The target is a VRR-NUC domain-containing protein from an uncultured Caudovirales phage. The site considered here spans a helix, the strand that follows it and the beginning of the next helix, with acidic side chains beside exposed hydrophobic ones. The binder is a 121-residue nanobody. All structures and outcomes are computed, and experiments might show otherwise.

Target sequence: MLESSFATQIEHLLDLFGWRWCHYQPAIRQSGTWATPLKGSRGLPDYTATRDGRLVFAEIKGDNGRLSRDQKDWLDLLENTAAEVYVWYPYDLERVKETLR

Starting nanobody: QVQLVESGGGSVQAGGSLRLSCAASGVTLSTYRVGWFRQAPGKQREFVAAISSYDDRIYYADSVKGRFTITRDNAKNTMYLQMDSLKPEDTAVYYCNARNYDPGYGQGKYWGQGTQVTVSS

Modelled complex:
Amino acid sequence: MLESSFATQIEHLLDLFGWRWCHYQPAIRQSGTWATPLKGSRGLPDYTATRDGRLVFAEIKGDNGRLSRDQKDWLDLLENTAAEVYVWYPYDLERVKETLR
Amino acid sequence: QVQLVESGGGSVQAGGSLRLSCAASGVTLSTYRVGWFRQAPGKQREFVAAISSYDDRIYYADSVKGRFTITRDNAKNTMYLQMDSLKPEDTAVYYCNARNYDPGYGQGKYWGQGTQVTVSS
Repeated sequence: MLESSFATQIEHLLDLFGWRWCHYQPAIRQSGTWATPLKGSRGLPDYTATRDGRLVFAEIKGDNGRLSRDQKDWLDLLENTAAEVYVWYPYDLERVKETLR
Repeated sequence: QVQLVESGGGSVQAGGSLRLSCAASGVTLSTYRVGWFRQAPGKQREFVAAISSYDDRIYYADSVKGRFTITRDNAKNTMYLQMDSLKPEDTAVYYCNARNYDPGYGQGKYWGQGTQVTVSS
């Protein structure tokens, strides 16, 4: 499964279970290049979501996706907090439903 | 089945030292991010120290930097927390933790049962 198809399923679940969520996406810059409109350290998890005092950071991947070094660094640092931190693959979908329900 | 078992907790006077151990079975800690968290009564669990899952980079909470040292012995499948210059505010239940994000190992997140550390003024 492609990451983009999996992202659509995740976003549907977030809406279904009543989360406030954000997913930063690439945008075209005035230079004509595509970039995520963020400054700072690369590799921020794709999703930030909150509900009922819970804070979730989640990285999503397609079936063959791998974490970059920058993504691993963010995950390590976020694990140092009280936030819930996940990496989700398509085979995790049932676990995602349990987590977000 | 995965087990993390803490030991080495106890009571000590302020300024003293303790060494916590966390022995693992059912996982190989060398492929995991390993760490320590603590929880005082009525407070949220807070981060203490960790070793990265892929390059052995070490993290400490600001409140323990220079006083605590986390180490890992992969041959013994055990991690340690050396706690020096202990203060009353270090009083808490200490939990060891192991976390893995790699697809080949699944996404395991495991906790020990906790060990009490009490620091008297």

Numbering is sequential along each chain rather than by an antibody scheme. Mutations are always in the binder, and each variant is built on and compared with the template, the best design so far. Initially, the binder's CDR1 and CDR2 face the target helix carrying D73, D76, E79 and N80, while CDR3 reaches toward the target strand around V87.

Relative to the template, R57->H + Y59->G + Y101->M is predicted to bind far worse. In CDR2, R57 forms a salt bridge with target D73 and Y59 rests against target D76 and L77; in CDR3, Y101 lies over target L75, V85 and V87 and hydrogen bonds to E79. The variant cannot be placed reliably, so the loss cannot be apportioned.

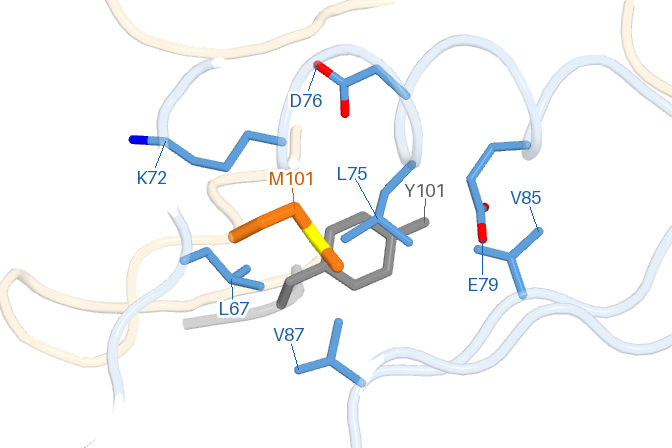
Y101->M near target L75, E79 and V87, with the old side chain gray, the new one orange and target residues blue. Here and below, any dashes link polar atoms that lie close in one sampled model; the text follows the consensus of the predictions, so the two can differ.

The T31->D + P103->L + Q107->R variant probably binds the target about equally well. Position 31, in CDR1, has no stable contact either way. In CDR3, leucine largely gives up the proline's packing on target Y89, and arginine trades contacts with target V87 for packing on Y91. Binder D102 gains a salt bridge to target K72, so gains and losses may cancel.

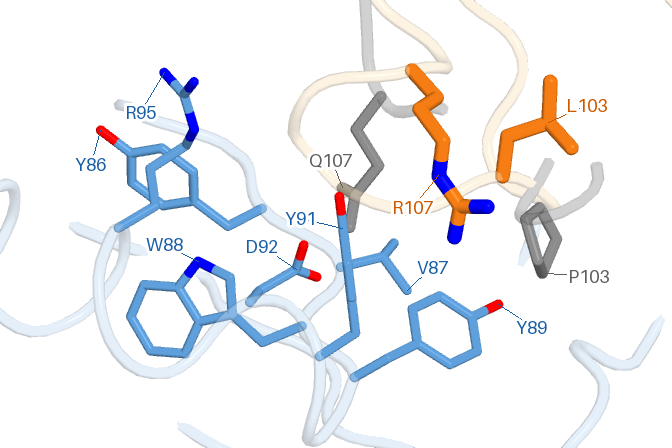
Q107->R and P103->L near target V87, Y89 and Y91.

Q107->R alone seems to leave predicted affinity intact. The arginine keeps the hydrogen bond to the target's V87 backbone and reaches Y89, Y91 and D92. Its salt bridge with D92 may be offset by the like charge of nearby target R95.

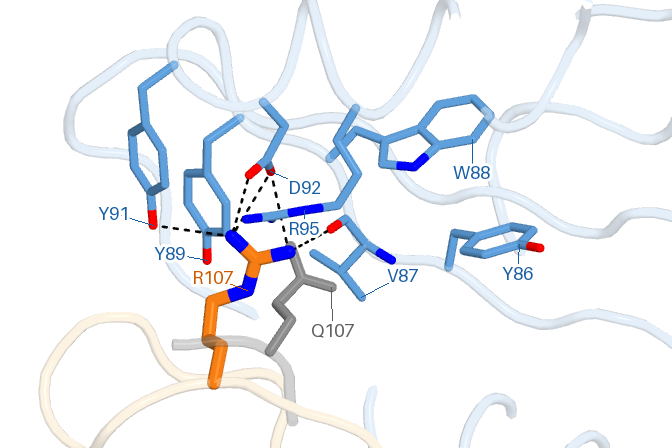
Q107->R near target V87, D92 and R95.

With S53->Y + R99->V + Q107->R, predicted binding goes up. In CDR2, Y53 lies against target K72, where serine had no lasting contact. In CDR3, valine surrenders the salt bridge to target E79 and a hydrogen bond to the V85 backbone, while R107 again pairs with target D92. Since Q107->R alone is neutral, the gain probably involves one or both of the others. This variant becomes the template.

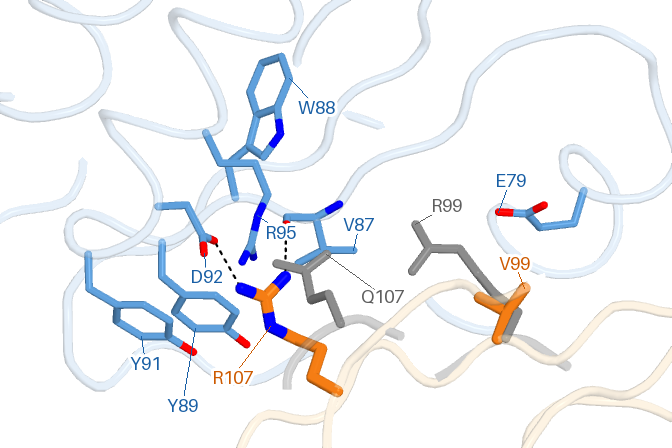
Q107->R and R99->V with target E79, D92 and R95.

Y53->Q + D55->W + D102->W is expected to weaken the complex greatly. It removes the ring on target K72 and the salt bridge from CDR2's D55 to target R69, and enlarges a CDR3 residue that only grazed target L67 and K72. Two tryptophans may be hard to accommodate, but no dependable model of the complex emerges to test this.

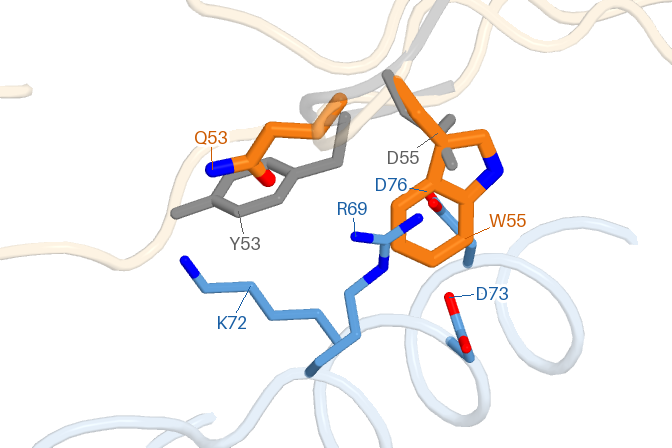
D55->W and Y53->Q near target R69 and K72, with the variant laid onto the template's pose.

Against the template, Y101->F + P103->L + G106->S is predicted to bind better. F101 loses the hydrogen bond to target E79 but still covers L75, E79 and V87, and adds D76. L103 exchanges packing on target Y89 for a backbone hydrogen bond to Y91. S106 hydrogen bonds to target D92 through both backbone and side chain, where glycine made no steady contact. CDR3 thus appears more firmly attached, though no one mutation can be credited. All three are carried forward.

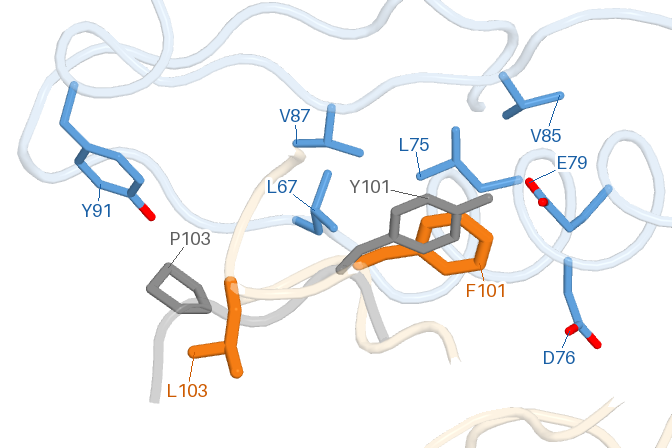
Y101->F and P103->L with target L75, V87 and Y91.

The Y53->R + F101->R + Y105->R variant probably binds much worse. The binder shifts: R53 leaves target K72, and R101 moves off target L75 and V87 onto V85 and Y86. In CDR3, Y105 had packed against target Y86, W88 and R95 and paired its backbone with V87; its replacement sits near the like-charged target R54. Three added positive charges seem ill suited to these partly hydrophobic, partly basic surfaces.

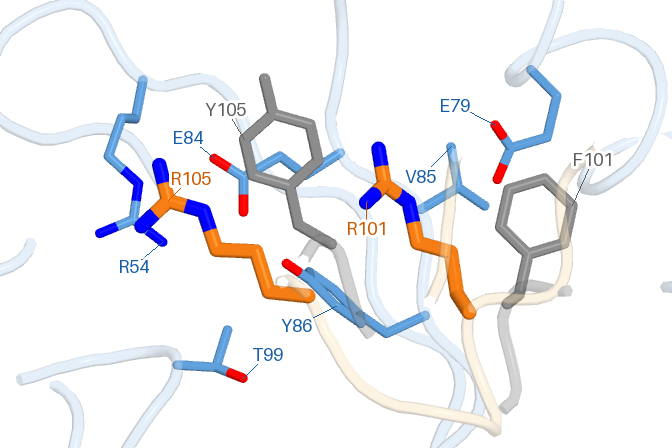
F101->R and Y105->R near target R54, V85 and Y86, with the old binder laid onto the new pose.

Y53->F appears to preserve predicted affinity. Without its hydroxyl, the ring no longer stays against target K72, suggesting that this contact contributes little.

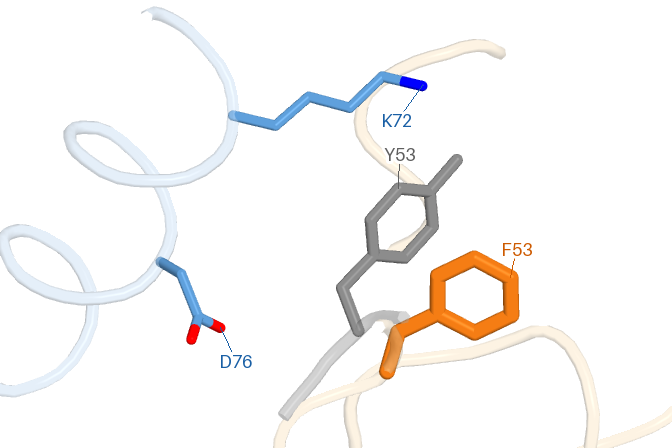
Y53->F near target K72 and D76.

With G104->L, predicted binding falls sharply. This CDR3 glycine only brushes target V87, Y89, Y91 and D92, and leucine finds no stable partner. Binder D102 also loses its backbone hydrogen bond to target Y89, and F101 its packing on target D76. Glycine probably permits a loop shape or close approach that leucine cannot.

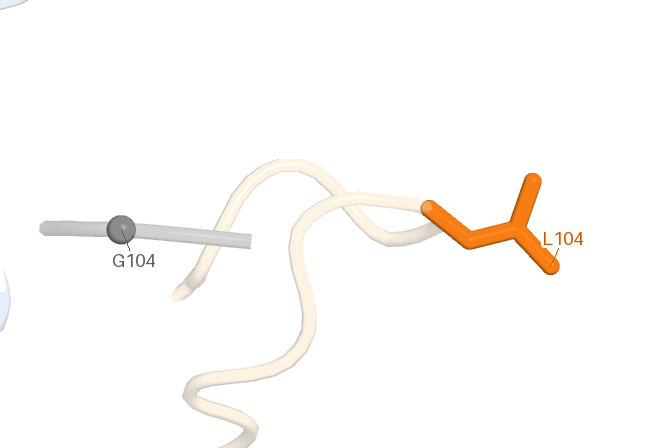
G104->L with the old binder laid onto the new pose and no target residue near enough to be drawn.

S52->P + Y59->R + K109->W is expected to leave the complex about as strong. In CDR2, proline loses the hydrogen bond to target D76, while R59 forms a salt bridge with it instead of packing on L77 and N80. In CDR3, tryptophan exchanges polar bonds to target E79 and V85 for packing on Y86 and V87. These trades plausibly balance.

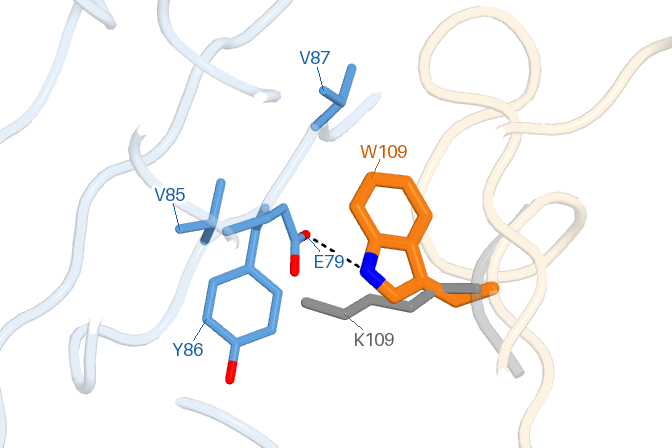
K109->W near target E79, Y86 and V87.

Compared with the template, Y105->F is predicted to bind equally well. The packing on target Y86, W88 and R95 and the backbone hydrogen bonds to V87 and D92 all persist, so the hydroxyl appears dispensable.

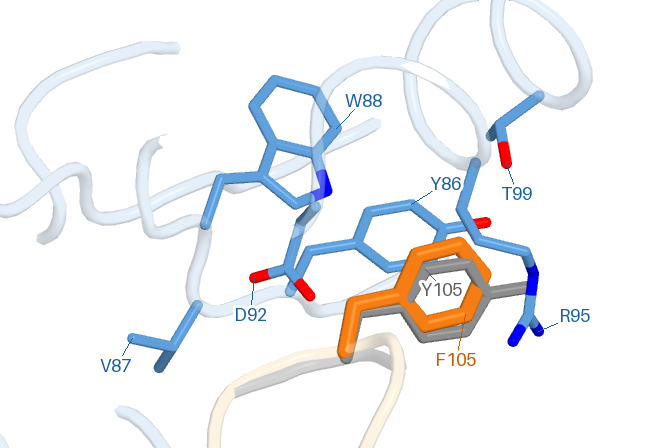
Y105->F near target Y86, W88 and R95.

The R33->K + Y59->N + G104->L variant probably binds far worse. In CDR1, lysine retains the arginine's contacts with target D76, E79 and N80, whereas N59 hardly reaches target L77 and N80. The CDR3 losses seen with G104->L alone recur, and that mutation could account for the result.

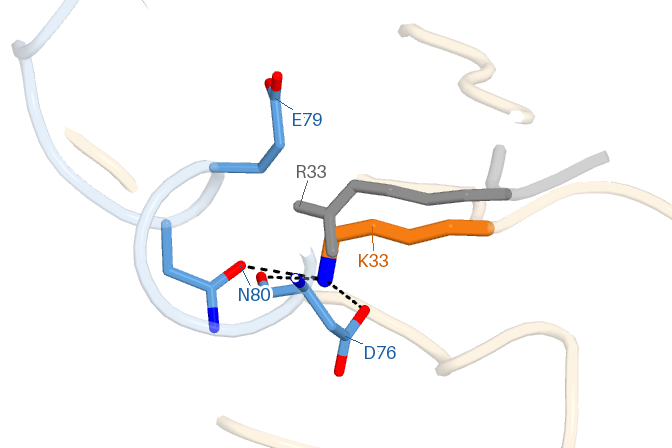
R33->K near target D76, E79 and N80.

R33->Y + Y105->W + R107->D seems to diminish predicted affinity severely. It removes the charge that pairs with target D76, enlarges the ring beside target W88, and replaces the arginine on target Y91 with an acid that could repel D92. No credible binding arrangement is found, so each explanation remains conjecture.

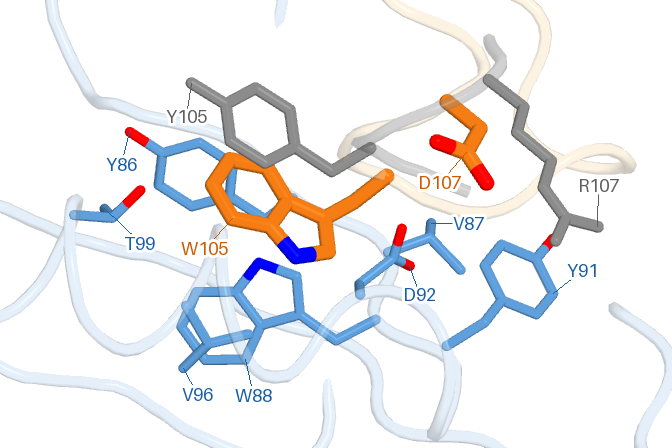
Y105->W and R107->D near target W88, Y91 and D92, with the variant laid onto the template's pose.

With Y53->E + Y59->Q + S106->D, predicted binding drops steeply. E53 forms a salt bridge with target K72, and Q59 replaces ring packing with hydrogen bonds to target D76 and N80. D106 pairs with target R95, but puts a negative charge beside D92, where serine formed hydrogen bonds. That repulsion, along with lost packing, may outweigh the new bonds.

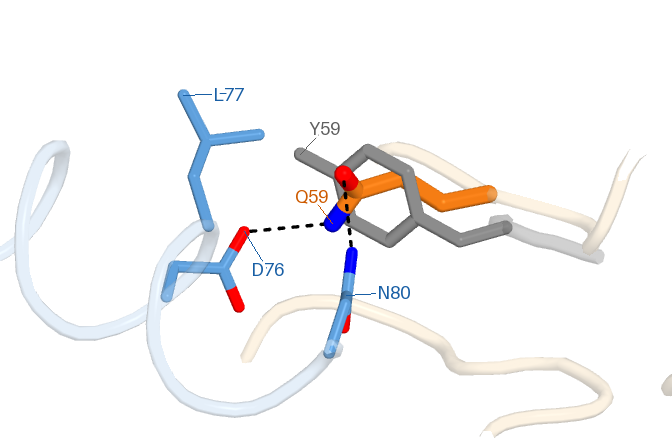
Y59->Q near target D76, L77 and N80.

F101->R + S106->A + R107->F is expected to weaken the complex substantially. R101 keeps only target L75 of the ring's four partners, and A106 loses the hydrogen bonds to target D92. F107 still lies against target Y91, making the first two mutations the likelier causes.

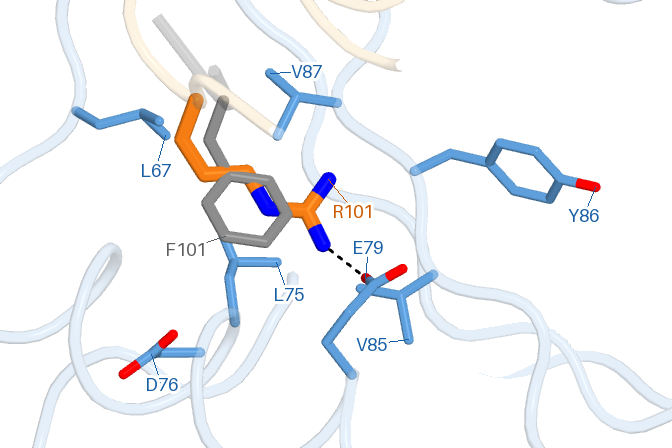
F101->R near target L75, E79 and V87.

Relative to the template, Y53->S + S106->G + R107->Q is predicted to bind worse. These reversions give up packing on target K72 and Y91 and the hydrogen bonds to D92. Position 106 again falls under suspicion, although it is not isolated.

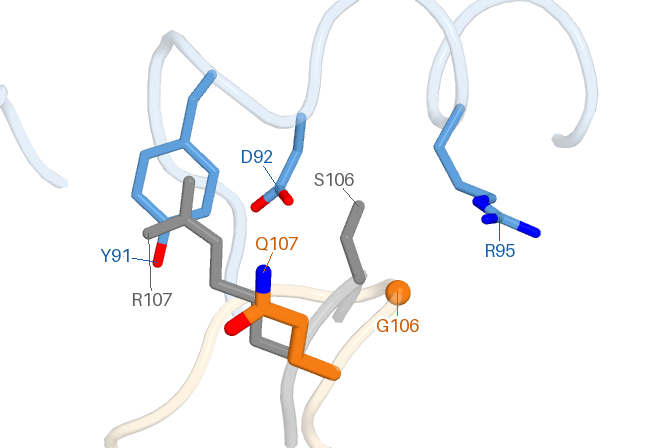
S106->G and R107->Q near target Y91, D92 and R95.

The Y54->T + F101->Y + K109->H variant probably binds about equally well. In CDR2, threonine keeps the tyrosine's packing on target R69 and K72 and one hydrogen bond to D73. Y101 regains its hydrogen bond to target E79, perhaps compensating for the salt bridge that H109 loses there.

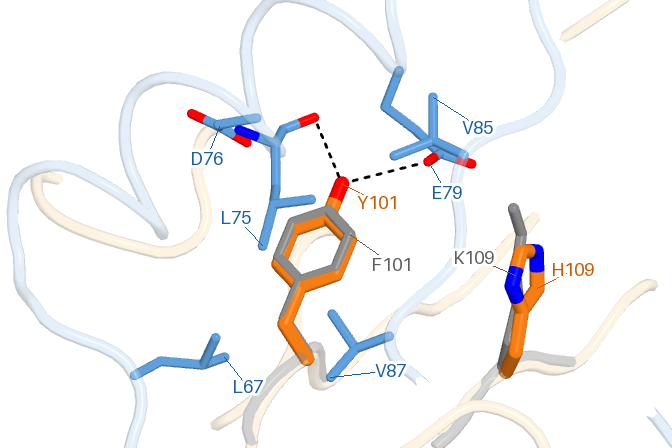
F101->Y and K109->H near target L75, E79 and V85.

Y105->D seems to enhance predicted affinity. Aspartate loses the packing on target W88 but keeps contact with Y86 and the backbone hydrogen bonds to V87 and D92, and adds a salt bridge to R95. Binder S106 now also touches target R95. Charge complementarity is the likely benefit: unlike the acid tried at 106, this one pairs with R95 without facing the charge of D92.

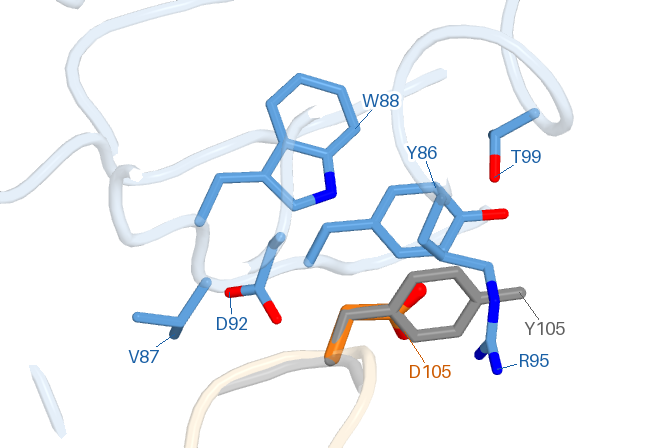
Y105->D near target Y86, D92 and R95.

This variant is the best overall. It carries S53->Y + R99->V + Y101->F + P103->L + Y105->D + G106->S + Q107->R, has a confidently modelled interface, and is predicted to bind far better than the starting nanobody.

Final nanobody: QVQLVESGGGSVQAGGSLRLSCAASGVTLSTYRVGWFRQAPGKQREFVAAISYYDDRIYYADSVKGRFTITRDNAKNTMYLQMDSLKPEDTAVYYCNAVNFDLGDSRGKYWGQGTQVTVSS

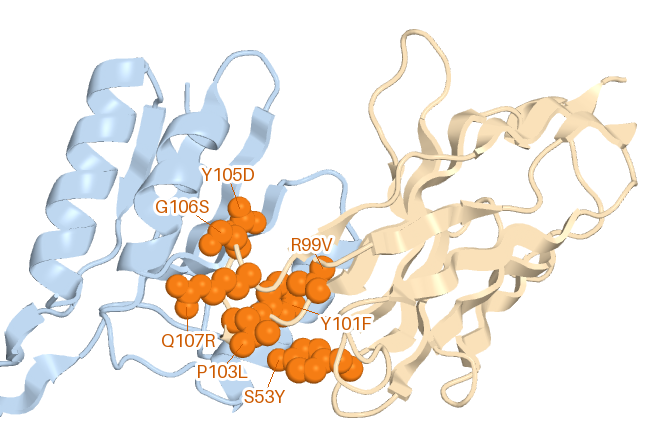
The final complex, with the target pale blue, the binder pale orange and side chains that differ from the start as orange spheres.

The predictions favor a binder that holds the target's helix and strand together. On the helix, a basic residue at binder position 33 engages target D76 and N80, supported by F47, S52, Y54 and Y59. An aromatic ring at 101, phenylalanine or tyrosine, covers target L75 and V87. Further along CDR3, backbone hydrogen bonds run to target V87, Y89, Y91 and D92, with glycine preferred at 104, aspartate at 105 for target R95, and serine at 106 for target D92. Positions 52, 54 and 109 appear more tolerant, at least with compensating mutations. The clearest thing to avoid is bulk at 104, where leucine alone causes a large predicted loss. Arginine at 101 or 105, replacing S106 and removing the charge at 33 also look unfavorable, although these are seen only alongside other mutations.